# Reading a nanobody interface on an HPt domain, change by change

Target, the HPt (histidine-containing phosphotransfer) domain-containing protein from Thiohalophilus: MAENSSSTDNRALLDKDQALEQAGGSESLARELFGMLLDDLPVLRQQLQQAIADDRADAMWDHAHKLYGSTVYCGVPALREAARAMEECIKQQNKAELTACFAQLAAEIERLLEQGPQLTEQLRRDE

Starting nanobody, numbered sequentially along the chain shown: QVQLQESGGGLVQPGGSLRLSCAASGSVFSILVMGWYRQAPGKQRELVAAIIAGTRLLYADSVKGRFTISRDNAKNTVYLQMNSLKPEDTAVYYCTALTADTGKNYWGQGTQVTVSS

Computed backbone of the complex, before any changes:
């Protein structure tokens, strides 16, 4: 997987083969699941941001874990890694790092939302 | 871990009906998608119908209007009502479940549906 430090250029926003495999080979199911992710991300981001601002440790974990879970079935390796890193930041209970971890996660969410329509087109089997 | 058990397949004449059932057991709270795929001899496996998040329905174009997927949440069972069956519906039908926590698909062993005069 990773070839060097950071490895962000090796992680795709969308891995079509993984998305299709996780959807049982169905392009239409993969597109539906990806669309659901795009619809959910703004709310999940806001809920996590608010929990961090309110210093609510249980809510931080619940929202971050739900966000991570949403990334495991859509073939979104860059976002999945950012969500995993956010969970790890929360587990370490380092409040100074939480803002930086969240900023990185939020950046990956924004990248995915901005390219959503283009990425959805990549989930066509005849391409 | 999810286990899936299909039932209800068989031999039926064109124009007939069958109802498939698939019971899920194990870690069923994590199931995001339950659905049906089919594979005819010499063909690729294809989606027939799915229920996503317990509410959103998805059908293959070839079965719209003839097949209905439904779920009994209390029994963790999904059904496929197949009406107006045609010879091209002949296939092994597989129940599937996608779990949200791992992103893994689970597959049943399949049930044969044969539509023949």
């Amino acid at each position: 997987m990773a070839e060097n430090s950071s490895s962000t250029d090796n992680r795709a926003l969308l891995d079509k083969d993984q998305a299709l495999e996780q959807a049982g080979g169905s392009e239409s199911l993969a597109r539906e699941l990806f669309g659901m992710l795009l619809d959910d991300l703004p709310v999940l981001r806001q809920q996590l941001q608010q929990a961090i601002a309110d210093d609510r440790a249980d809510a931080m974990w619940d929202h971050a874990h739900k966000l991570y879970g949403s990334t495991v079935y859509c073939g979104v390796p860059a976002l999945r890694e950012a969500a995993r890193a956010m969970e790890e930041c929360i587990k370490q209970q380092n409040k100074a790092e939480l803002t930086a971890c969240f900023a990185q996660l939020a950046a990956e969410i924004e990248r995915l939302l901005e390219q959503g329509p283009q990425l959805t087109e990549q989930l066509r089997r005849d391409e | 871990q999810v286990q899936l058990q299909e039932s209800g397949g068989g031999l039926v004449q064109p124009g007939g009906s069958l109802r498939l059932s698939c019971a899920a057991s194990g870690s069923v709270f994590s199931i995001l998608v339950m659905g049906w795929y089919r594979q005819a001899p010499g063909k690729q496996r294809e989606l027939v119908a799915a229920i996503i998040a317990g509410t959103r329905l998805l059908y293959a174009d070839s079965v719209k209007g003839r097949f209905t997927i439904s779920r009994d949440n209390a029994k963790n069972t999904v059904y496929l009502q197949m009406n107006s069956l045609k010879p091209e519906d002949t296939a092994v039908y597989y129940c599937t479940a996608l779990t949200a926590d791992t992103g893994k698909n689970y597959w049943g062993q399949g049930t044969q549906v044969t539509v023949s005069s």

Every structure and every change in binding described here is computed; none has been measured.

## Arg56 to Ile, Leu98 to Lys, Gly103 to Glu

Binder Arg56, in CDR2, packs on target Glu32 and Met36 and forms a salt bridge with Glu32. In CDR3, Leu98 packs on target Tyr73, while Gly103 only grazes Gln22, Val72 and Tyr73. How does a mutant with all three changes compare with the starting design?

Prediction: The mutant is expected to be a much weaker binder, and the starting design stands. The model settles on no reliable placement for the new side chains. One likely factor is that isoleucine, being uncharged, cannot keep the salt bridge to Glu32, but the three changes are not separated.

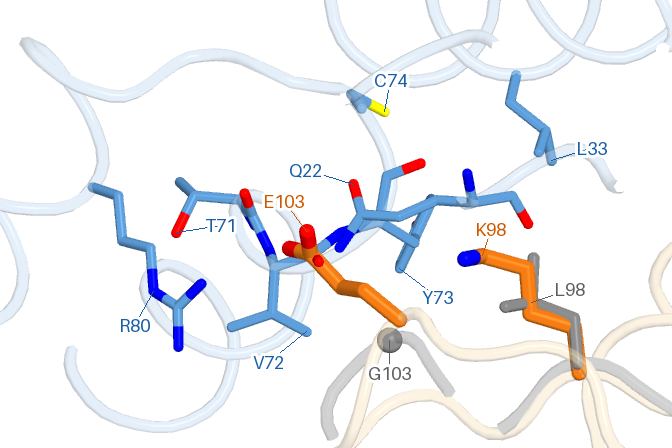
Gly103 to Glu and Leu98 to Lys laid onto the earlier design's pose, near target Gln22, Val72 and Tyr73; old side chains are gray, new ones orange and target residues blue. The close-ups each come from a single predicted structure, whose polar contacts are dashed; the text follows the consensus of the predictions, so the two can differ.

## Phe29 to Ser, Leu32 to Val

Both residues sit in CDR1. Phe29 has no lasting contact with the target, whereas Leu32 packs on target Tyr73. What happens when both become smaller?

Prediction: The mutant is expected to be a stronger binder, so Ser29 and Val32 are carried forward. Val32 still packs on Tyr73, and Ser29 still makes no steady contact. The side chain of binder Asn105 loses its hydrogen bond to the backbone of target Gln22, so the listed contacts do not explain the gain.

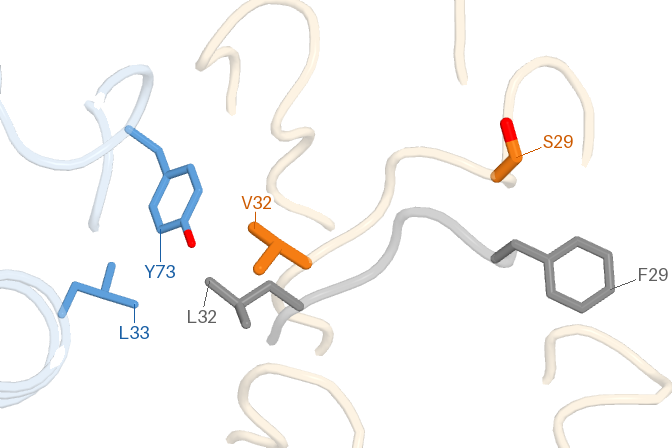
Leu32 to Val and Phe29 to Ser, with target Leu33 and Tyr73.

## Ala100 to Gly, Asn105 to Arg

Both positions are in CDR3. Ala100 packs on target Tyr73; Asn105 now has only light contact with Glu21, Gln22, Ala23 and Gly24. Does trimming one and enlarging the other help the best design so far?

Prediction: This mutant is expected to be a much weaker binder, and neither change is kept. Arg105 does gain a side-chain hydrogen bond to the backbone of Gln22 and packs on Ala23 and Gly24. But Gly100 merely grazes Gly69, Val72 and Tyr73, the backbone hydrogen bond from binder Gly103 to Gln22 disappears, and binder Trp107 no longer packs on Gly24. The new contacts probably do not repay those losses.

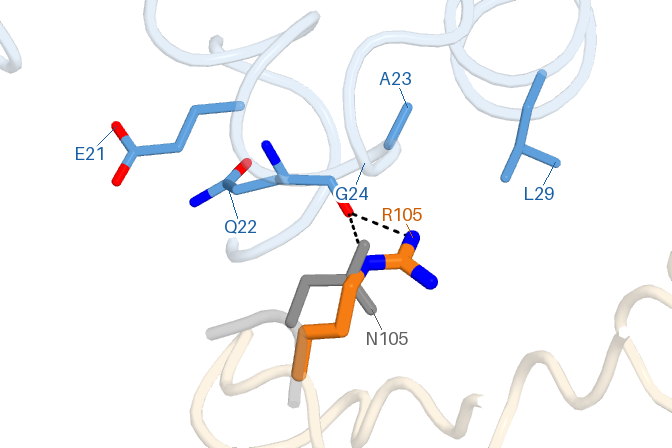
Asn105 to Arg, with target Glu21, Gln22, Ala23, Gly24 and Leu29.

## Val32 to Tyr, Gly103 to Pro

In the best design so far, Val32 packs on target Tyr73, and the backbone of Gly103 hydrogen-bonds to target Gln22. What if the first gains an aromatic ring and the second becomes proline?

Prediction: The mutant is expected to be a much weaker binder, so both changes are dropped. Tyr32 keeps its packing on Tyr73, and Pro103 packs on Val72. Binder Ile52 and Leu58 even pick up contacts with Leu33 and Glu32. The backbone hydrogen bond to Gln22 is gone, however, and its loss may outweigh the added packing.

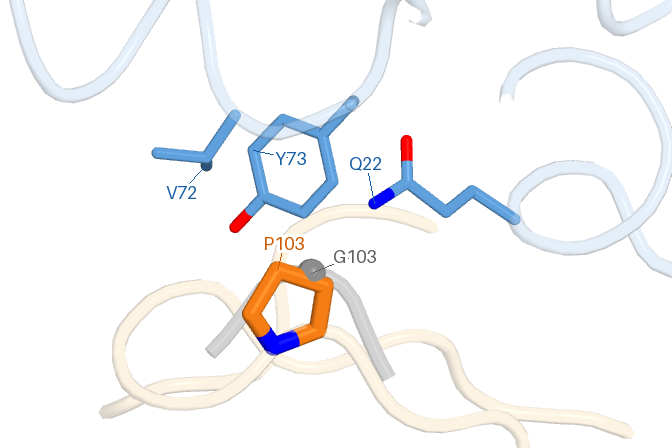
Gly103 to Pro, with target Gln22, Val72 and Tyr73.

## Val32 to Phe, Arg56 to Trp, Gly103 to Arg

Val32 meets target Tyr73, Arg56 pairs with Glu32 and packs on Met36, and Gly103 offers its backbone to Gln22. Can larger side chains at all three places improve on this?

Prediction: A much weaker binder is expected, and the best design so far is unchanged. None of the three new residues is placed with confidence. Tryptophan is large but neutral, so it cannot replace arginine's salt bridge; how much that matters beside the other two changes is unknown.

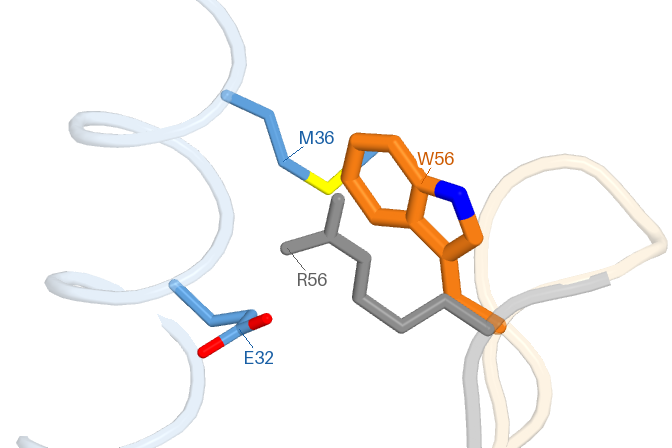
Arg56 to Trp laid onto the earlier design's pose, with target Glu32 and Met36.

## Arg56 to Ser, Gly103 to Arg

Here the same two binder positions change while Val32 stays. Arg56 has its salt bridge to target Glu32 and its packing on Met36; Gly103 has its backbone hydrogen bond to Gln22. Does the mutant hold up with serine and arginine in their place?

Prediction: It is expected to be a much weaker binder, and the changes are discarded. Again the model offers no dependable arrangement. Serine is short and uncharged, which probably costs the contact with Glu32, although Arg103 could be equally responsible.

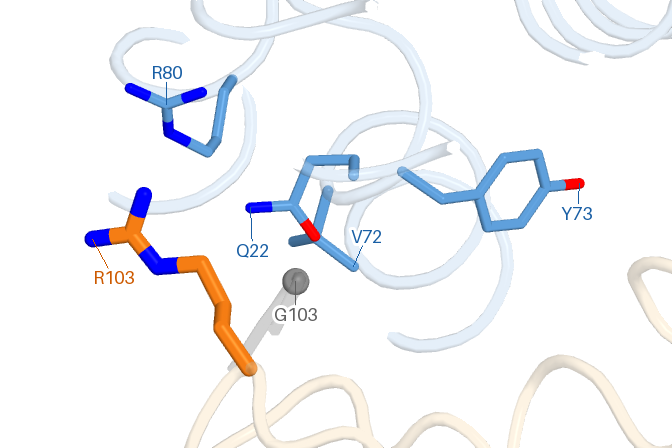
Gly103 to Arg, with target Gln22, Val72, Tyr73 and Arg80.

## Ala53 to Asp, Ala100 to Trp, Asn105 to Leu

Ala53, in CDR2, has no steady contact with the target. In CDR3, Ala100 packs on target Tyr73, and Asn105 lightly touches the stretch from Glu21 to Gly24. What do an acid, a large aromatic and a greasy side chain do here?

Prediction: The mutant is expected to be a stronger binder, and all three changes join the best design so far. Trp100 packs on His65, Gly69 and Tyr73, a wider patch than alanine covers. Asp53 only grazes Met36, and Leu105 touches the same residues as lightly as asparagine did. Binder Ile52 gains Leu33, while binder Tyr37 loses Ser26. The broad aromatic surface of Trp100 is a plausible source of the gain, but it is not tested alone.

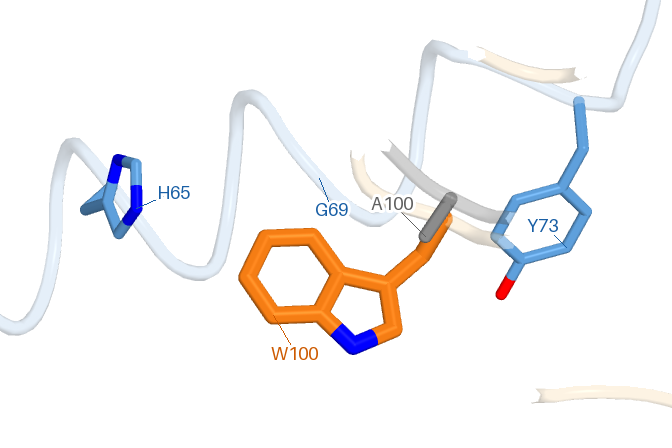
Ala100 to Trp, with target His65, Gly69 and Tyr73.

## Ile52 to Arg, Trp100 to His, Leu105 to Asn

Ile52, in CDR2, packs on target Leu29, Glu32, Leu33 and Met36. Trp100 covers His65, Gly69 and Tyr73, and Leu105 makes light contact near Gln22. Would more polar side chains serve as well?

Prediction: The mutant is expected to be a much weaker binder, so Ile52, Trp100 and Leu105 remain. Arg52 forms a salt bridge with Asp40 but packs only on Met36. Binder Arg56 swaps Glu32 for Asp39, His100 loses His65, and Gly103 loses its hydrogen bond to Gln22. New charge pairing probably does not make up for the lost greasy packing.

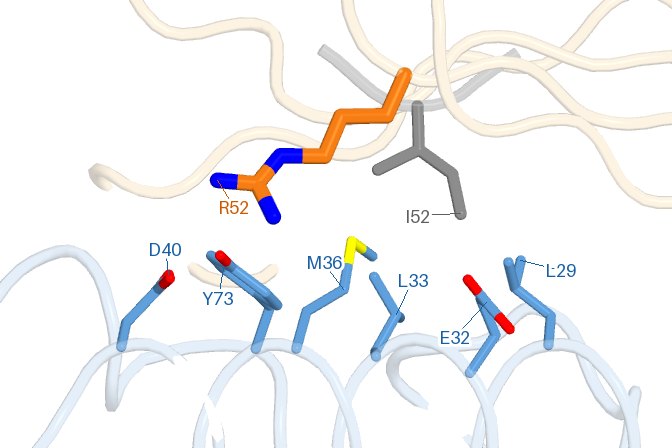
Ile52 to Arg, with target Leu29, Glu32, Leu33, Met36, Asp40 and Tyr73.

## Val32 to Trp, Ile52 to Val, Thr102 to Met

Val32 packs on target Tyr73, and Ile52 on Leu29, Glu32, Leu33 and Met36. Thr102, in CDR3, brushes Val72 and Arg80. Does adding bulk in CDR1 while trimming CDR2 pay off?

Prediction: A much weaker binder is expected, and nothing is carried forward. Trp32 reaches Leu33, Met36 and Tyr73, yet Val52 keeps only Met36 and Met102 only brushes Val72. Binder Val33 also loses Leu29, and Arg56 no longer packs on Glu32. The large tryptophan may gain its contacts at its neighbors' expense.

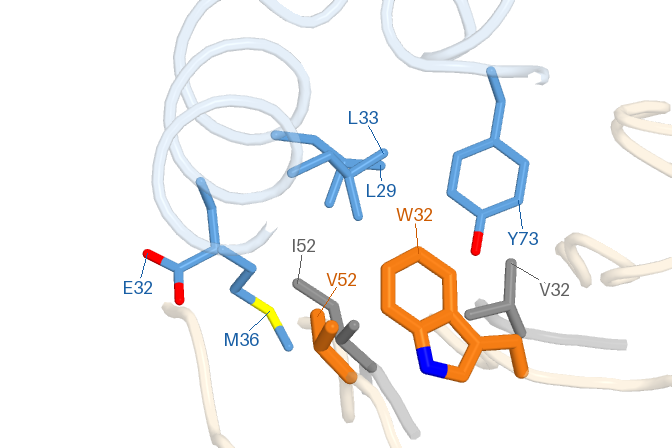
Ile52 to Val and Val32 to Trp, with target Leu29, Glu32, Leu33, Met36 and Tyr73.

## Arg56 to Met, Trp100 to Ser, Gly103 to Tyr

Arg56 holds target Glu32, Trp100 packs on His65, Gly69 and Tyr73, and the backbone of Gly103 bonds to Gln22. What becomes of the mutant when all three change?

Prediction: It is expected to be a much weaker binder, and the best design so far stays in place. The new residues have no trustworthy position. Serine is too small to offer tryptophan's packing surface, a likely but unisolated part of the loss.

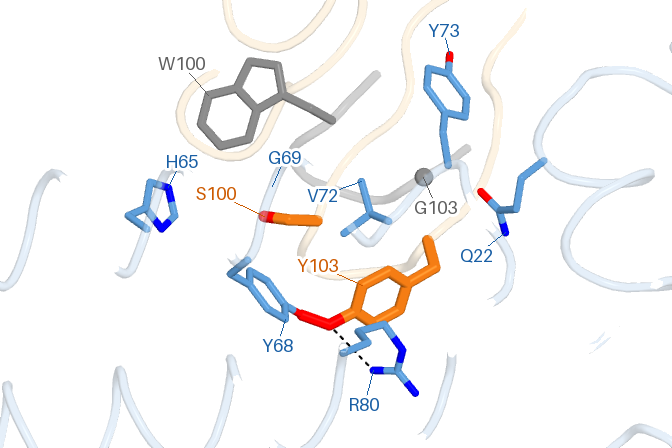
Gly103 to Tyr and Trp100 to Ser, with target Gln22, His65, Gly69, Val72 and Tyr73.

## Ile52 to Val, Arg56 to Tyr, Leu58 to Tyr

All three lie in CDR2. Ile52 packs on target Leu29, Glu32, Leu33 and Met36; Arg56 pairs with Glu32 and packs on Met36; Leu58 packs on Ser28 and Leu29. Can two tyrosines and a valine match them?

Prediction: This mutant is expected to be a much weaker binder, and the changes are set aside. Val52 keeps Leu33 and Met36, Tyr56 packs only on Glu32, and Tyr58 only on Ser28. Binder Leu47 gains Leu29, but Val33 loses it. Tyrosine's lack of positive charge, which ends the salt bridge, is one probable cost.

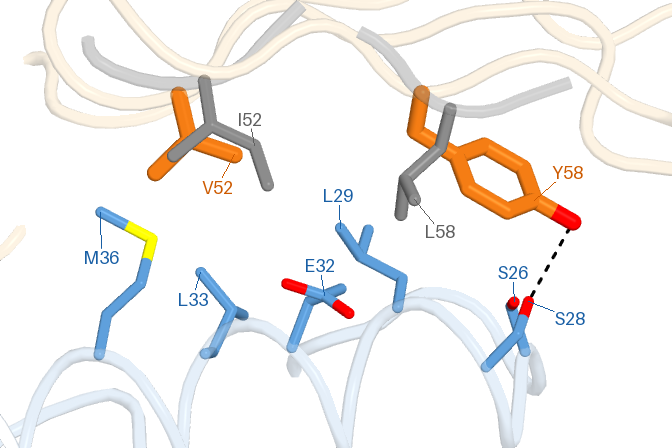
Ile52 to Val and Leu58 to Tyr, with target Ser28, Leu29, Glu32, Leu33 and Met36.

## Leu98 to Tyr, Gly103 to Trp

Leu98 now packs on target Gln22 and Tyr73, and the backbone of Gly103 hydrogen-bonds to Gln22. Do two aromatic rings strengthen this part of CDR3?

Prediction: The mutant is expected to be a much weaker binder, leaving Leu98 and Gly103 in place. Neither ring is confidently positioned. Both side chains are much larger than those they replace, so crowding is a reasonable guess, but no contacts are available to confirm it.

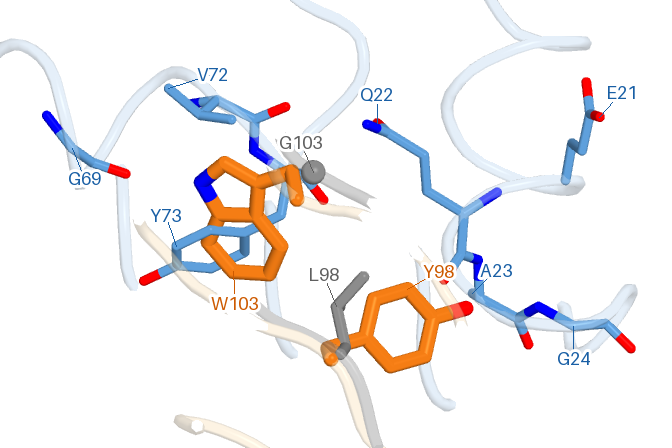
Gly103 to Trp and Leu98 to Tyr laid onto the earlier design's pose, with target Gln22, Gly69, Val72 and Tyr73.

## Val33 to Trp, Leu58 to Asn

Val33, in CDR1, packs on target Leu29; Leu58, in CDR2, packs on Ser28 and Leu29. What if one grows and the other turns polar?

Prediction: A much weaker binder is expected, and both changes are rejected. Trp33 packs on Ala23, Leu29 and Leu33, Asn58 hydrogen-bonds to Ser28 and Glu32, and binder Ala50 gains Leu29. Only the packing of Arg56 on Glu32 is listed as lost. These contacts do not account for so large a drop.

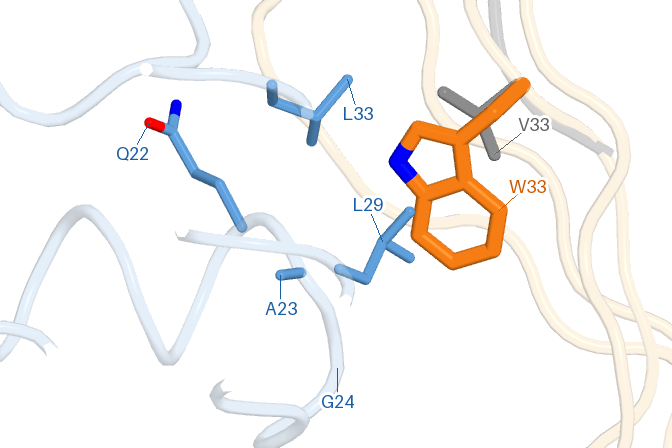
Val33 to Trp, with target Gln22, Ala23, Gly24, Leu29 and Leu33.

## Ala50 to Met, Trp100 to Ile

Ala50, in CDR2, lightly touches target Leu29, while Trp100 packs on His65, Gly69 and Tyr73. Can two greasy replacements do the same work?

Prediction: The mutant is expected to be a much weaker binder, and Ala50 and Trp100 stay. No firm placement emerges for either new residue. Isoleucine is greasy but smaller than tryptophan and not aromatic, so it may cover the patch around Tyr73 less well; Met50 may also contribute.

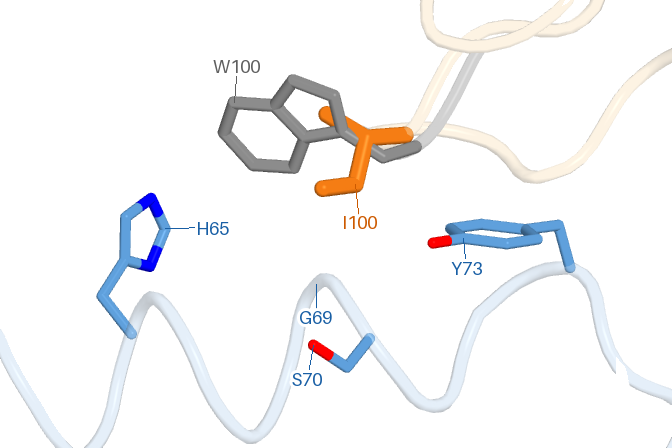
Trp100 to Ile laid onto the earlier design's pose, with target His65, Gly69, Ser70 and Tyr73.

## Arg56 to Lys, Leu98 to Phe, Leu105 to Tyr

Arg56 makes the salt bridge to target Glu32, Leu98 packs on Gln22 and Tyr73, and Leu105 grazes Glu21 through Gly24. Is a mutant that keeps the positive charge, and adds two rings, any better?

Prediction: It is expected to be a much weaker binder, so none of the changes is kept. The model cannot place the new side chains reliably. Lysine retains the charge, so loss of charge is not the explanation here, and the contacts do not show which change does the harm.

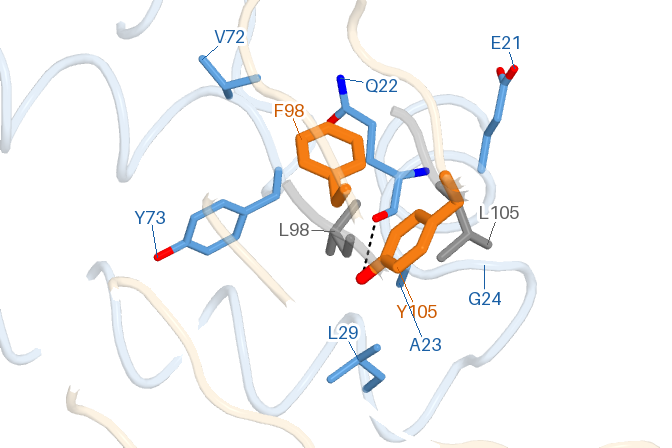
Leu105 to Tyr and Leu98 to Phe, with target Glu21, Gln22, Ala23, Gly24 and Tyr73.

## Ile52 to Asp, Leu98 to Asn

Ile52 packs among target Leu29, Glu32, Leu33 and Met36; Leu98 packs on Gln22 and Tyr73. How does the mutant fare when both greasy residues become polar?

Prediction: A much weaker binder is expected, and the best design so far is retained. Neither replacement has a dependable pose. Asp52 would bring negative charge to a greasy patch that also contains negative Glu32, which is probably unfavorable.

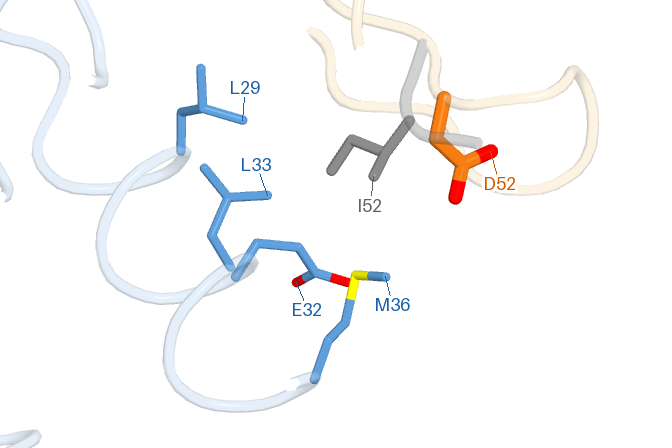
Ile52 to Asp laid onto the earlier design's pose, with target Leu29, Glu32, Leu33 and Met36.

## Val32 to Thr, Leu98 to Arg, Leu105 to Arg

Val32 packs on target Tyr73, Leu98 on Gln22 and Tyr73, and Leu105 lightly touches Glu21 through Gly24. Does the mutant gain from two positive charges and a threonine?

Prediction: The mutant is expected to be a much weaker binder, and all three changes are dropped. Its side chains have no reliable placement. Putting a charged arginine where Leu98 packs probably costs greasy contact, though the share due to each change is unknown.

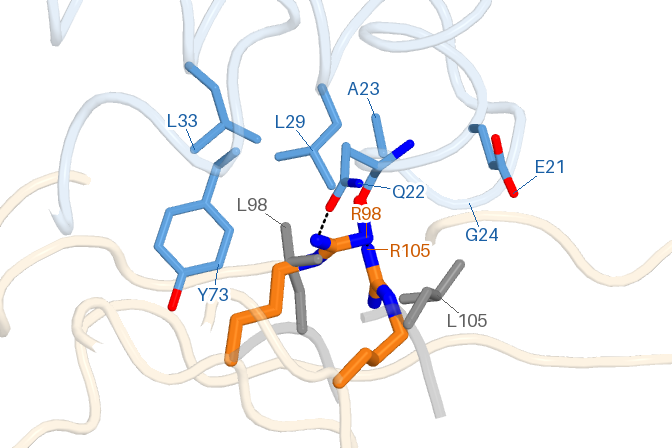
Leu98 to Arg and Leu105 to Arg, with target Glu21, Gln22, Ala23, Gly24 and Tyr73.

## The overall best design

The overall best is the mutant carrying Ser29, Val32, Asp53, Trp100 and Leu105. It is expected to be a much stronger binder than the starting design, and its modelled interface is confident.

Final design: QVQLQESGGGLVQPGGSLRLSCAASGSVSSIVVMGWYRQAPGKQRELVAAIIDGTRLLYADSVKGRFTISRDNAKNTVYLQMNSLKPEDTAVYYCTALTWDTGKLYWGQGTQVTVSS

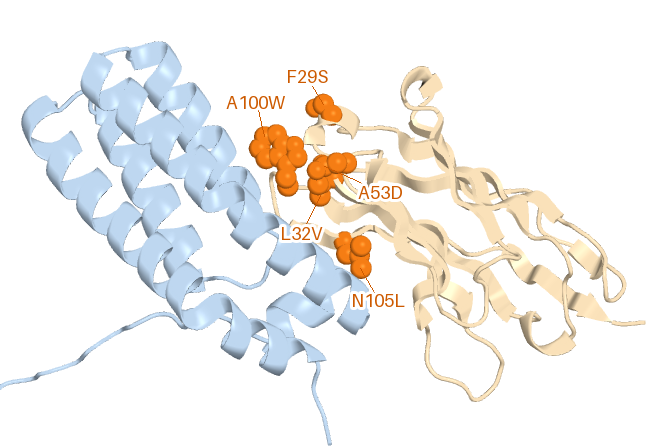
The whole final complex, with the target pale blue, the binder pale orange and the side chains that differ from the start shown as orange spheres.

## What this target wants from a binder

Almost every lesson here comes from changes made together, so each is a lean in the predictions, not a proven rule.

The predictions favor a greasy CDR2 centered on Ile52, facing target Leu29, Leu33 and Met36. Mutants with arginine, aspartate or even valine there are all expected to be much weaker. Leu58 extends this patch over Ser28 and Leu29, and tyrosine or asparagine in its place appears only in weaker mutants. Val33 also packs on Leu29; its one replacement, tryptophan, fares no better.

Beside that patch, Arg56 answers the negative charge of target Glu32. Neutral replacements lose the salt bridge or have no confident pose. Lysine also appears in a much weaker mutant, so positive charge alone may not be enough.

Around target Tyr73, the predictions favor a large aromatic at position 100: Trp100 arrives with a gain, while glycine, histidine, serine and isoleucine appear only in weaker mutants. Small, greasy Val32 and Leu98 complete this side. Larger aromatics or polar residues at either position never accompany a gain.

Gly103 is best left alone. Its backbone bonds to target Gln22, and every side chain tried there, whether charged, aromatic or proline, comes with a much weaker prediction. Position 105 touches the target only lightly; leucine arrives with a gain, but its own share is unclear.

Tyr37, Leu47 and Trp107 support the edge near target Ala23, Gly24 and Ser26. They are never changed, so keeping them is a cautious choice, not a tested one. Above all, the predictions warn against trading established contacts for new ones: several mutants gain hydrogen bonds, a salt bridge or extra packing and are still expected to bind much more weakly.